Mutating a nanobody against a Streptomyces RelE/ParE family toxin

The target is a type II toxin-antitoxin system RelE/ParE family toxin from Streptomyces.

Target sequence: MTATAPGYTHVFSVEARAEYQGLSPQDRALVDMAVGLLEKDPYPDKGTAPEGPDARRAFINGDLSLRYGVHRHHLVIAEINGRADRDFLFGSDR

Starting nanobody: QVQLVETGGGLVQPGGSLRLSCTASGFTGKPYYMTWYRQAPGKQRELVAVINPSGTATNYTDSVRGRFTISRDNTKNMVYLQMNSLKPEDTAVYYCNVNSAGSWGQGTQVTVSS

Co-folded model of the target and the binder:
Amino acid sequence: MTATAPGYTHVFSVEARAEYQGLSPQDRALVDMAVGLLEKDPYPDKGTAPEGPDARRAFINGDLSLRYGVHRHHLVIAEINGRADRDFLFGSDR
Amino acid sequence: QVQLVETGGGLVQPGGSLRLSCTASGFTGKPYYMTWYRQAPGKQRELVAVINPSGTATNYTDSVRGRFTISRDNTKNMVYLQMNSLKPEDTAVYYCNVNSAGSWGQGTQVTVSS
Repeated sequence: MTATAPGYTHVFSVEARAEYQGLSPQDRALVDMAVGLLEKDPYPDKGTAPEGPDARRAFINGDLSLRYGVHRHHLVIAEINGRADRDFLFGSDR
Repeated sequence: QVQLVETGGGLVQPGGSLRLSCTASGFTGKPYYMTWYRQAPGKQRELVAVINPSGTATNYTDSVRGRFTISRDNTKNMVYLQMNSLKPEDTAVYYCNVNSAGSWGQGTQVTVSS
């Protein structure tokens, strides 16, 4: 933790909120905790990667990832990808 | 496929401490968040703590905040849960996991009893 780092608050896009509401309760809780970690550090050394010019992807676990961006002091969650999408995103070469 | 082995559980008196360990193997180099869950008899499994892949940020459920500390040693592929000031309400089987819809380990039993 750095005492000089600004705080971030998150917002879900309309699409991400719909995806969030479709998750199991366990997956929603995991997303909530993971988003809290990104609010503390949106650019960690590991676990995220750039995805286009204005977004990043956080790889929460083998089943879940988040597409997000930082705009001023907001962490904008643009997409939440489920298992079927995860297979497409991570496992196309497996 | 990731394999997870939880160790470090045991019987402890209220106010005592335990340190749980989670060994993860089978990763192919993809970064991961690691989570601890627990399941008490007759209850649903609940999230306890999460740590980001680098180990620089952590989050906790309210009932354990200030008492439990999650940490990791990526050189050993180990994740830990230091549990202090244990209460009877912490009695549960504890699991670590990287895939909430996938495979679970056997877990490790923690029993806090006077």

All structures and changes in binding described here are computational predictions, with no measurement to confirm them.

The first design makes one mutation in each of the nanobody's binding loops: Y33→F in CDR1, V50→W in CDR2 and A101→N in CDR3 (numbering is sequential along each chain). The starting nanobody, our reference for comparison, cannot be placed reliably on the toxin, so what its residues touch is unknown. The design comes out behind in the prediction. Its placement is also uncertain, leaving no contacts to explain why.

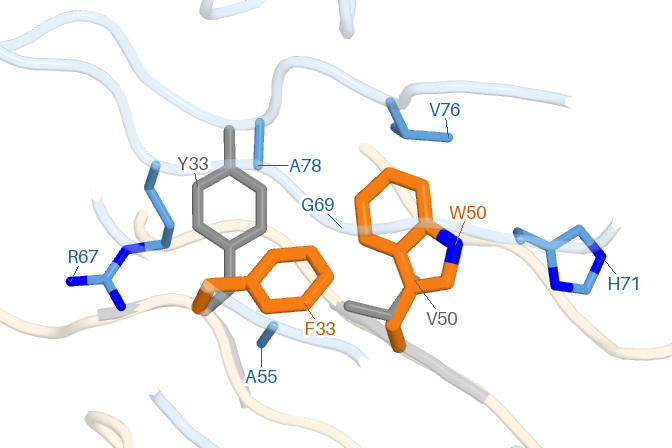
Y33→F and V50→W near toxin R67, H71 and V76, with the old binder laid onto the new pose, old side chains in gray, new ones in orange and toxin residues in blue. In every panel, a dashed line is a polar contact in that particular model; the discussion ignores those that don't recur across predictions.

The next design changes three CDR2 residues, with V50→E, P53→L and T58→I. Together they are predicted to destabilize the complex. No dependable pose emerges, so any cost of adding a charge or losing the rigid proline is conjecture.

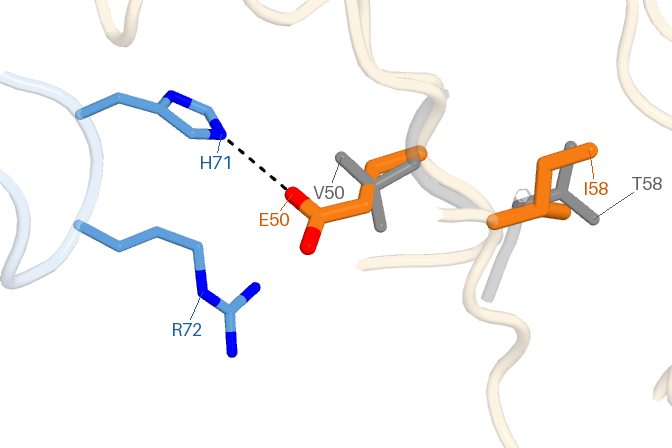
V50→E and T58→I near toxin H71 and R72, with the old binder laid onto the new pose.

Y32→V in CDR1 and A101→G in CDR3 both shrink a side chain. The pair is predicted to be tolerated, with no real gain or loss. The binding mode remains unresolved, and neither mutation is kept.

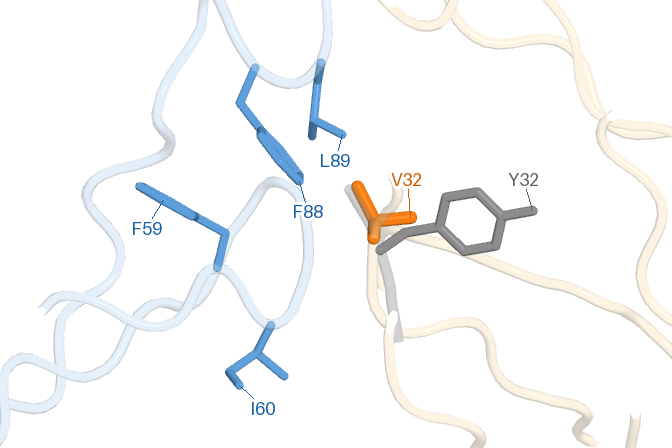
Y32→V with toxin F59, I60, F88 and L89.

P53→D puts an acid in CDR2, while S100→N puts an amide in CDR3. The modelled interaction gets weaker, again without a trustworthy structure to interpret.

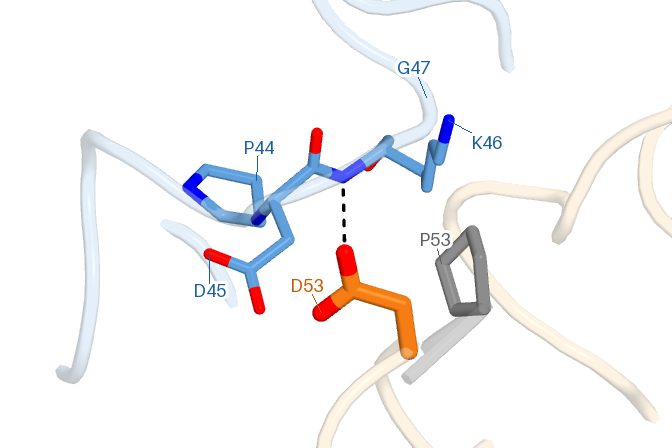
P53→D beside toxin P44, D45, K46 and G47.

Y33→R and N99→R add long, positively charged side chains to CDR1 and CDR3. This is predicted to be harmful. With the nanobody still unplaced, the effects of charge and size cannot be told apart.

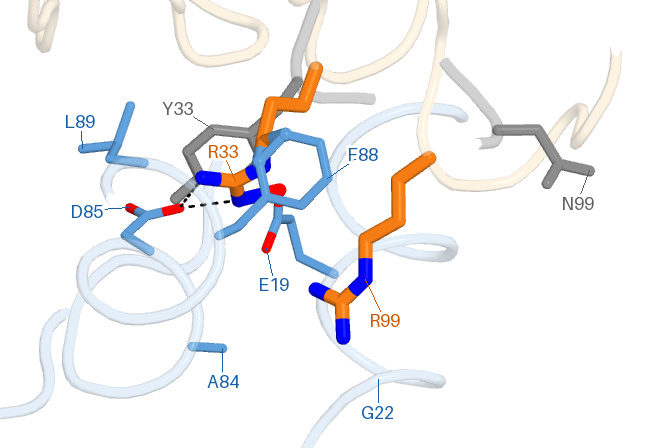
Y33→R and N99→R near toxin E19, D85 and F88, with the old binder laid onto the new pose.

Y32→V and A101→G return, now joined by K30→Y in CDR1. The trio comes out behind the reference in the prediction. Since the pair alone makes little difference, K30→Y is the likely cause, though there is no reliable pose to show how.

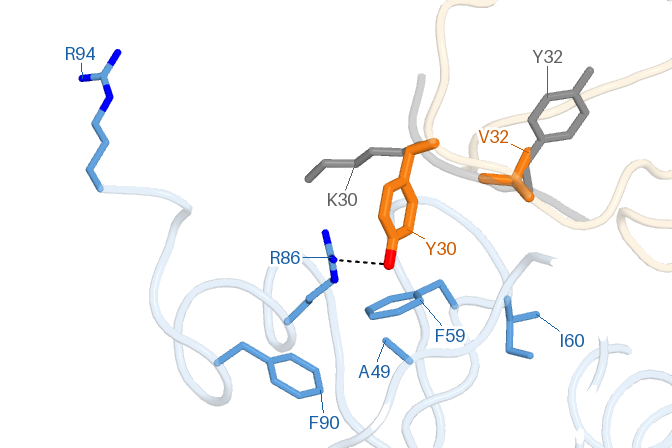
K30→Y and Y32→V with toxin F59, I60, R86 and F90.

Y32→F removes a hydroxyl from CDR1, and N52→L replaces a polar CDR2 side chain with a hydrophobic one. The combination is predicted to be damaging, and where it would sit on the toxin is unclear.

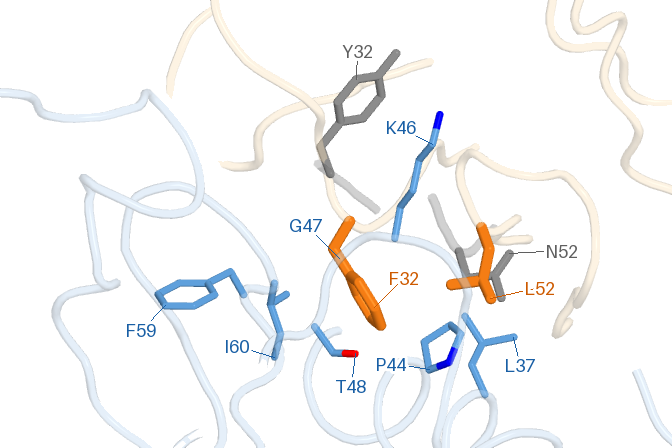
Y32→F and N52→L with toxin L37, K46, F59 and I60.

Another design touches all three loops through K30→L, N59→Q and S100→Q. It is predicted to destabilize the complex, for reasons its uncertain structure cannot reveal.

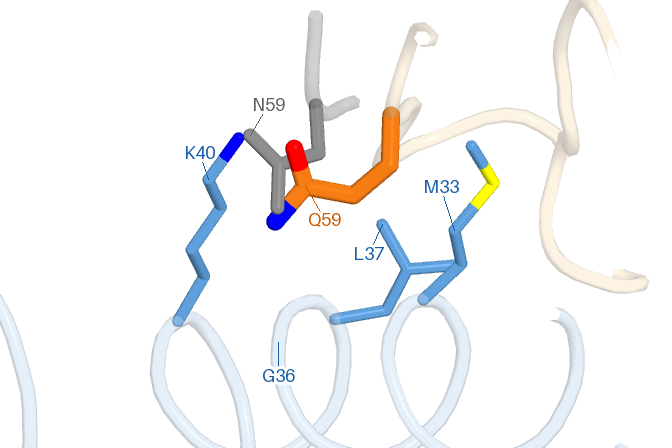
N59→Q near toxin M33, G36, L37 and K40.

I51→K and N52→S alter neighbours in CDR2, and S100→G removes a CDR3 side chain. The modelled interaction weakens, with no settled pose. This isoleucine usually points into a nanobody's core, so a lysine might disturb the fold itself.

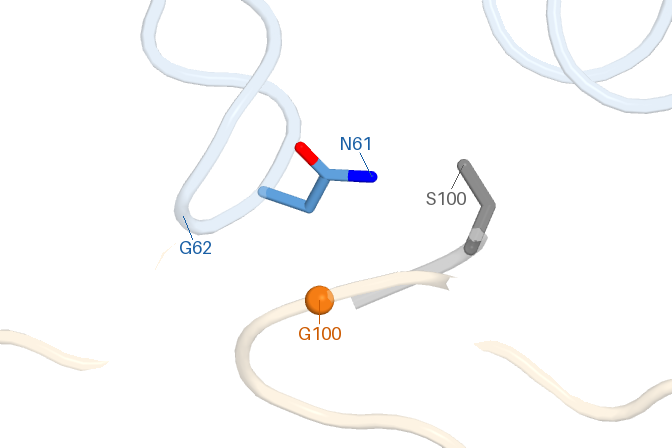
S100→G near toxin N61 and G62, with the old binder laid onto the new pose.

V50→L lengthens a hydrophobic side chain by one carbon, and T56→D adds an acid farther along CDR2. Neither old residue has known contacts. The modelled interaction gets much stronger, and this design becomes the reference, with both mutations carried forward.

The nanobody now has a well-defined pose. Its L50 rests against L30, M33, A34 and L37, a hydrophobic face of a toxin helix, while its D56 makes no lasting contact. Leucine plausibly reaches this surface better than valine, without the bulk of tryptophan or the charge of glutamate tried earlier. The two mutations arrive together, however, so an indirect contribution from D56 remains possible.

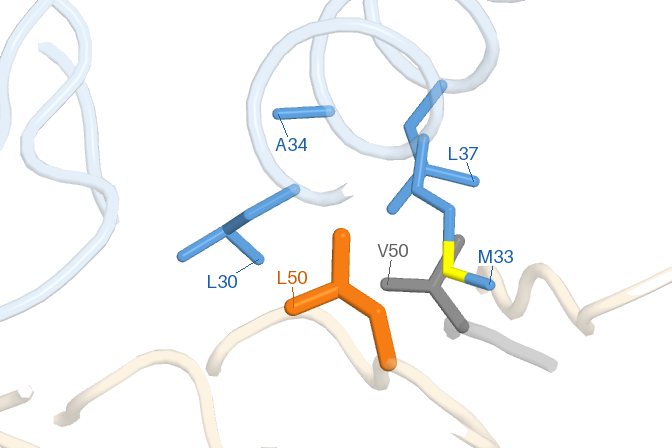
V50→L with toxin L30, M33, A34 and L37.

Next come Y33→N and V98→A. In the new reference, Y33 lies against toxin G47, F59 and I60. V98, in CDR3, touches toxin F90 and forms a backbone-to-backbone hydrogen bond with toxin G62. The mutations are predicted to be very damaging, and the defined pose is lost. Alanine could still make the backbone bond, so reduced hydrophobic packing at one or both positions is the likelier explanation.

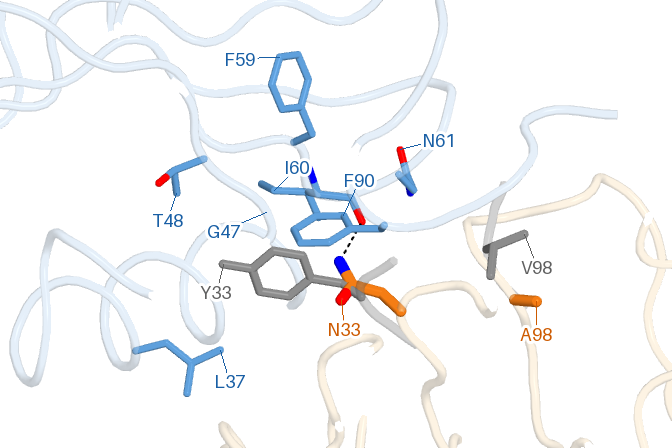
Y33→N and V98→A with toxin G47, F59, I60 and F90.

N59→I and N99→Y replace two asparagines. The nanobody's N59, in CDR2, hydrogen-bonds to the backbone of toxin M33 and leans on M33 and L37, while its N99 contacts toxin F90. The design falls far behind in the prediction and cannot be placed with confidence. Isoleucine's side chain cannot hydrogen-bond, and tyrosine may crowd CDR3. Either could be responsible.

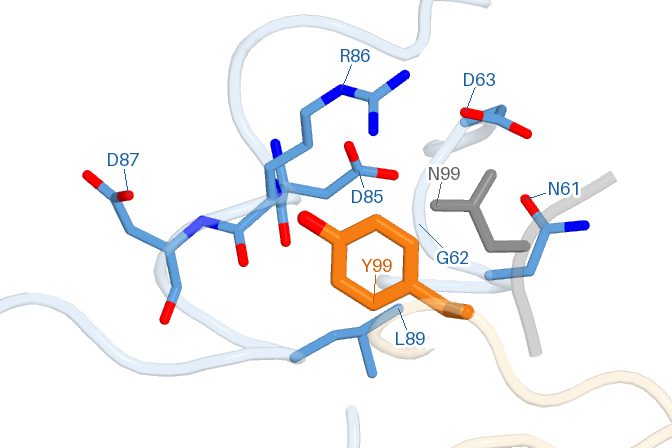
N99→Y laid onto the reference pose, near toxin G62, D63 and R86.

L50→A, N52→R and N59→L all fall where CDR2 meets the toxin helix. L50 covers its hydrophobic face, N52 grazes toxin L37, and N59 bonds to the helix backbone. The set is predicted to destabilize the complex greatly, and no clear binding mode remains. Alanine probably gives up much of leucine's packing, although the two enlarged side chains may also fit poorly.

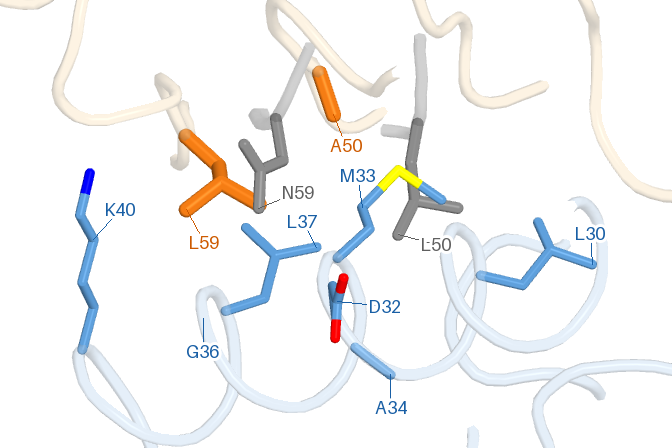
N59→L and L50→A with toxin L30, M33, A34 and L37.

Y32→R changes a residue that only brushes toxin L89, and L50→Y puts an aromatic ring in place of the leucine on the helix. The modelled interaction becomes far weaker, and the pose uncertain. Because Y32 makes so little contact, suspicion falls on position 50, where tyrosine may be too large.

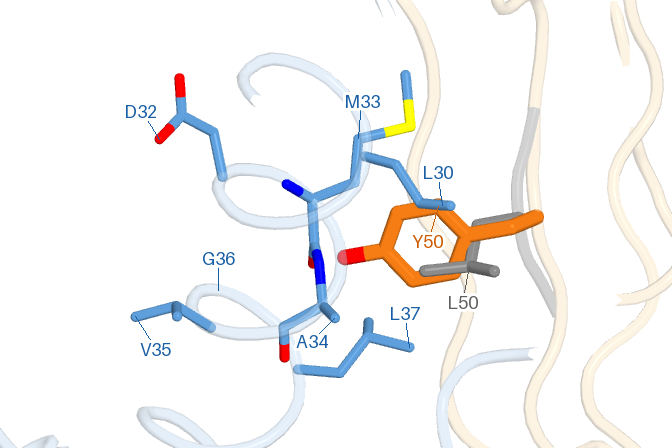
L50→Y laid onto the reference pose, near toxin L30, M33, A34 and L37.

The following design combines Y33→V, N52→A and N59→E. These replace the ring lying on toxin G47, F59 and I60, the light touch on L37, and the amide contacting M33 and L37. It is predicted to be severely harmful, leaving no dependable contacts to inspect. Valine may cover too little surface, and glutamate would bring a charge to a largely hydrophobic patch while being unable to donate a hydrogen bond.

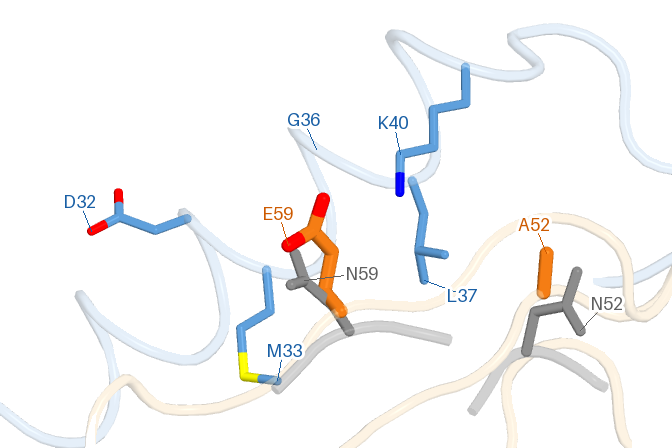
N59→E and N52→A with toxin D32, M33, L37 and K40.

N59→Y enlarges the residue beside toxin M33, and S100→I alters one that forms a backbone hydrogen bond with toxin D63. This design comes out far behind in the prediction, with its placement in doubt. Every larger replacement for N59 so far belongs to a losing design, which suggests limited room, though each comes with other mutations.

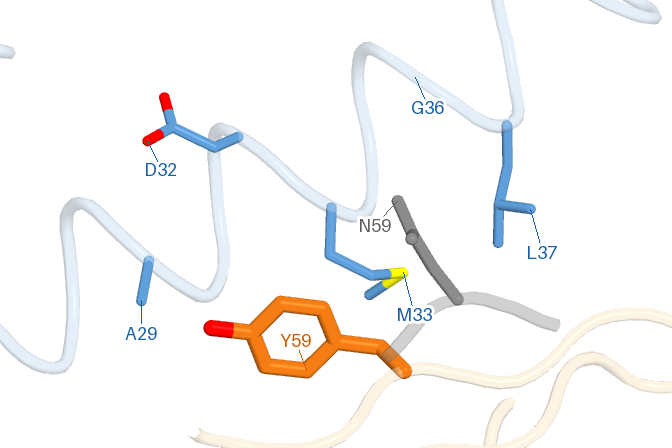
N59→Y with toxin A29, D32, M33 and L37.

F27→Y, P53→M and S100→Y span the three loops. F27 in CDR1 contacts toxin F90, P53 sits against toxin K46 and G47, and S100 has its bond to toxin D63. The predicted complex is strongly destabilized and loses its clear arrangement. Removing proline may loosen CDR2, or the added bulk may not fit, but the cause cannot be singled out.

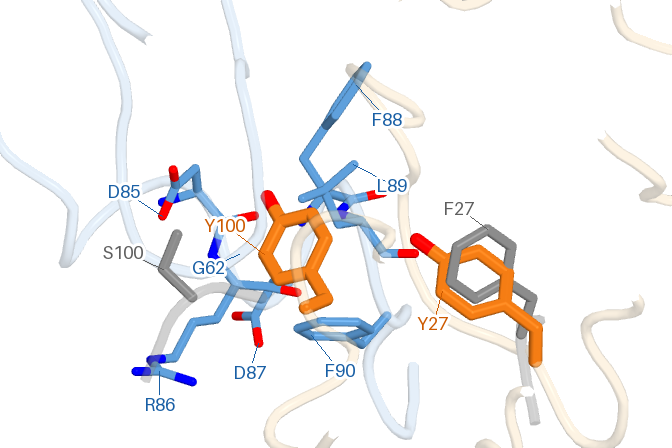
S100→Y and F27→Y laid onto the reference pose, near toxin G62, R86 and F90.

A57→Y enlarges a CDR2 residue that touches toxin L37, and N99→D turns the amide beside toxin F90 into an acid of similar size. The pair is predicted to be advantageous, and both mutations join the reference.

Y57 keeps the L37 contact and extends to toxin K40 and D41. D99 touches toxin G62 and F90 and forms a salt bridge with R86. Elsewhere, the nanobody's T58 gains a backbone hydrogen bond with toxin K40, and its K30 and Y33 reach toxin L89 and L37, respectively. In exchange, its N59 leaves L37, and its S100 and A101 lose their backbone bonds with toxin D63. Broader packing and complementary charge probably outweigh those losses, though the gain cannot be divided between the mutations.

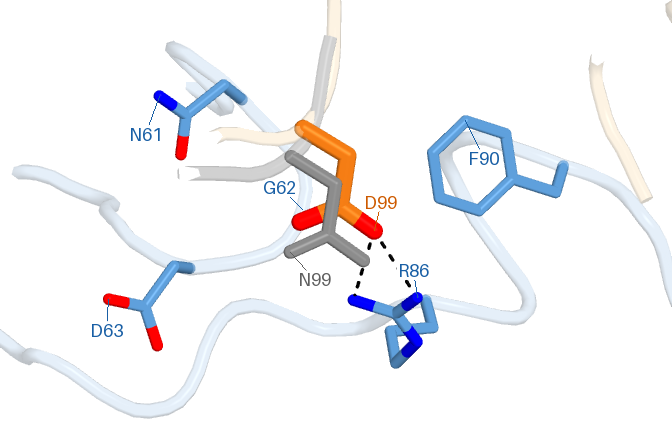
N99→D with toxin G62, D63, R86 and F90.

Y32→G, N59→S and A101→P are made on this background. Here Y32 has no consistent toxin contact, N59 touches toxin M33 and bonds to its backbone, and A101 rests on toxin D63. The mutations are predicted to stabilize the complex, and all three are kept.

The nanobody shifts on the toxin. G32 skims toxin K46 and G47, S59 stays against M33 without the hydrogen bond, and P101 lightly touches toxin G62 and R83. Two framework residues gain hydrogen bonds, Y37 with toxin N61 and L47 through a backbone bond with toxin Q26, while the nanobody's N52 settles against toxin L37. Its V2, K30 and P31 lose their respective contacts with toxin F90, L89 and K46.

The mutated residues' own contacts hardly explain the gain, which may come from smaller side chains and altered loop shapes allowing a better overall fit. The hydrogen bond at nanobody position 59 appears dispensable here, so size fits the results at that position better than hydrogen bonding does.

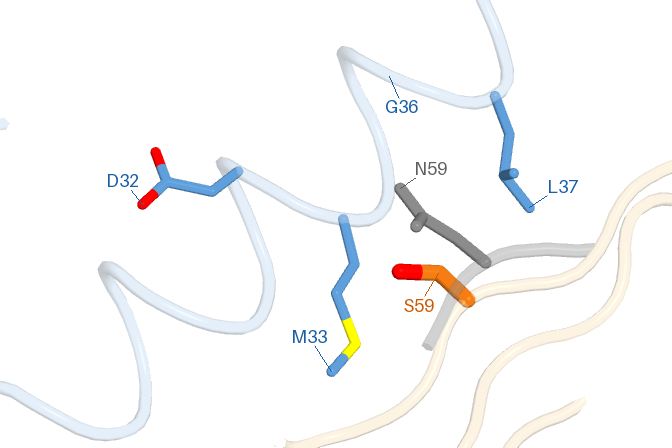
N59→S with toxin D32, M33, G36 and L37.

This last design is the best overall, far ahead of the start in the prediction and with a confidently modelled interface. It carries Y32→G, V50→L, T56→D, A57→Y, N59→S, N99→D and A101→P.

Final nanobody: QVQLVETGGGLVQPGGSLRLSCTASGFTGKPGYMTWYRQAPGKQRELVALINPSGDYTSYTDSVRGRFTISRDNTKNMVYLQMNSLKPEDTAVYYCNVDSPGSWGQGTQVTVSS

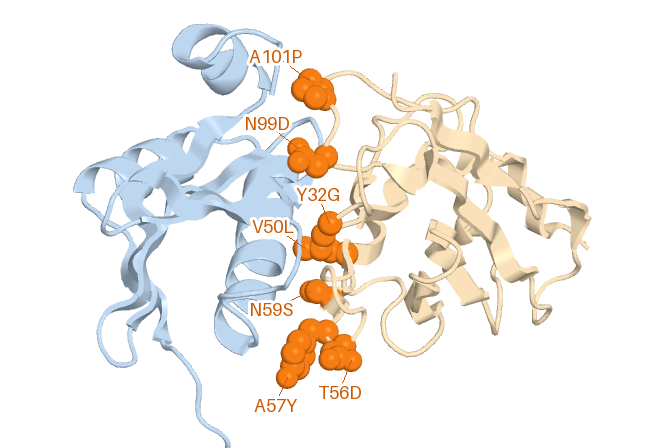
The whole final complex, with the toxin in pale blue, the nanobody in pale orange and side chains that differ from the start as orange spheres.

The predictions favor a binder that covers the toxin's hydrophobic helix face from A29 to L37. On the nanobody, that means a medium-sized aliphatic leucine at 50, supported by framework L47, by N52 and by a small residue such as serine at 59. Tyrosines extend the covered surface, with Y33 on toxin L37, G47 and I60, and Y57 on toxin K40 and D41. The compact P53 sits against toxin P44 and K46.

Polar contacts complete the modelled interface. The nanobody's N97 and V98 hydrogen-bond to the backbone of toxin G62, its Y37 bonds to toxin N61, and a short acidic side chain at 99 pairs with toxin R86.

Because the mutations come in groups, the cautions are inferences. The predictions disfavor tiny, aromatic or acidic residues at nanobody position 50, bulkier residues than asparagine at 59, arginine or tyrosine at 99, and the replacements tried for Y33, N52, P53 and S100. They favor side chains that closely fit the helix, with a negative charge placed within reach of toxin R86.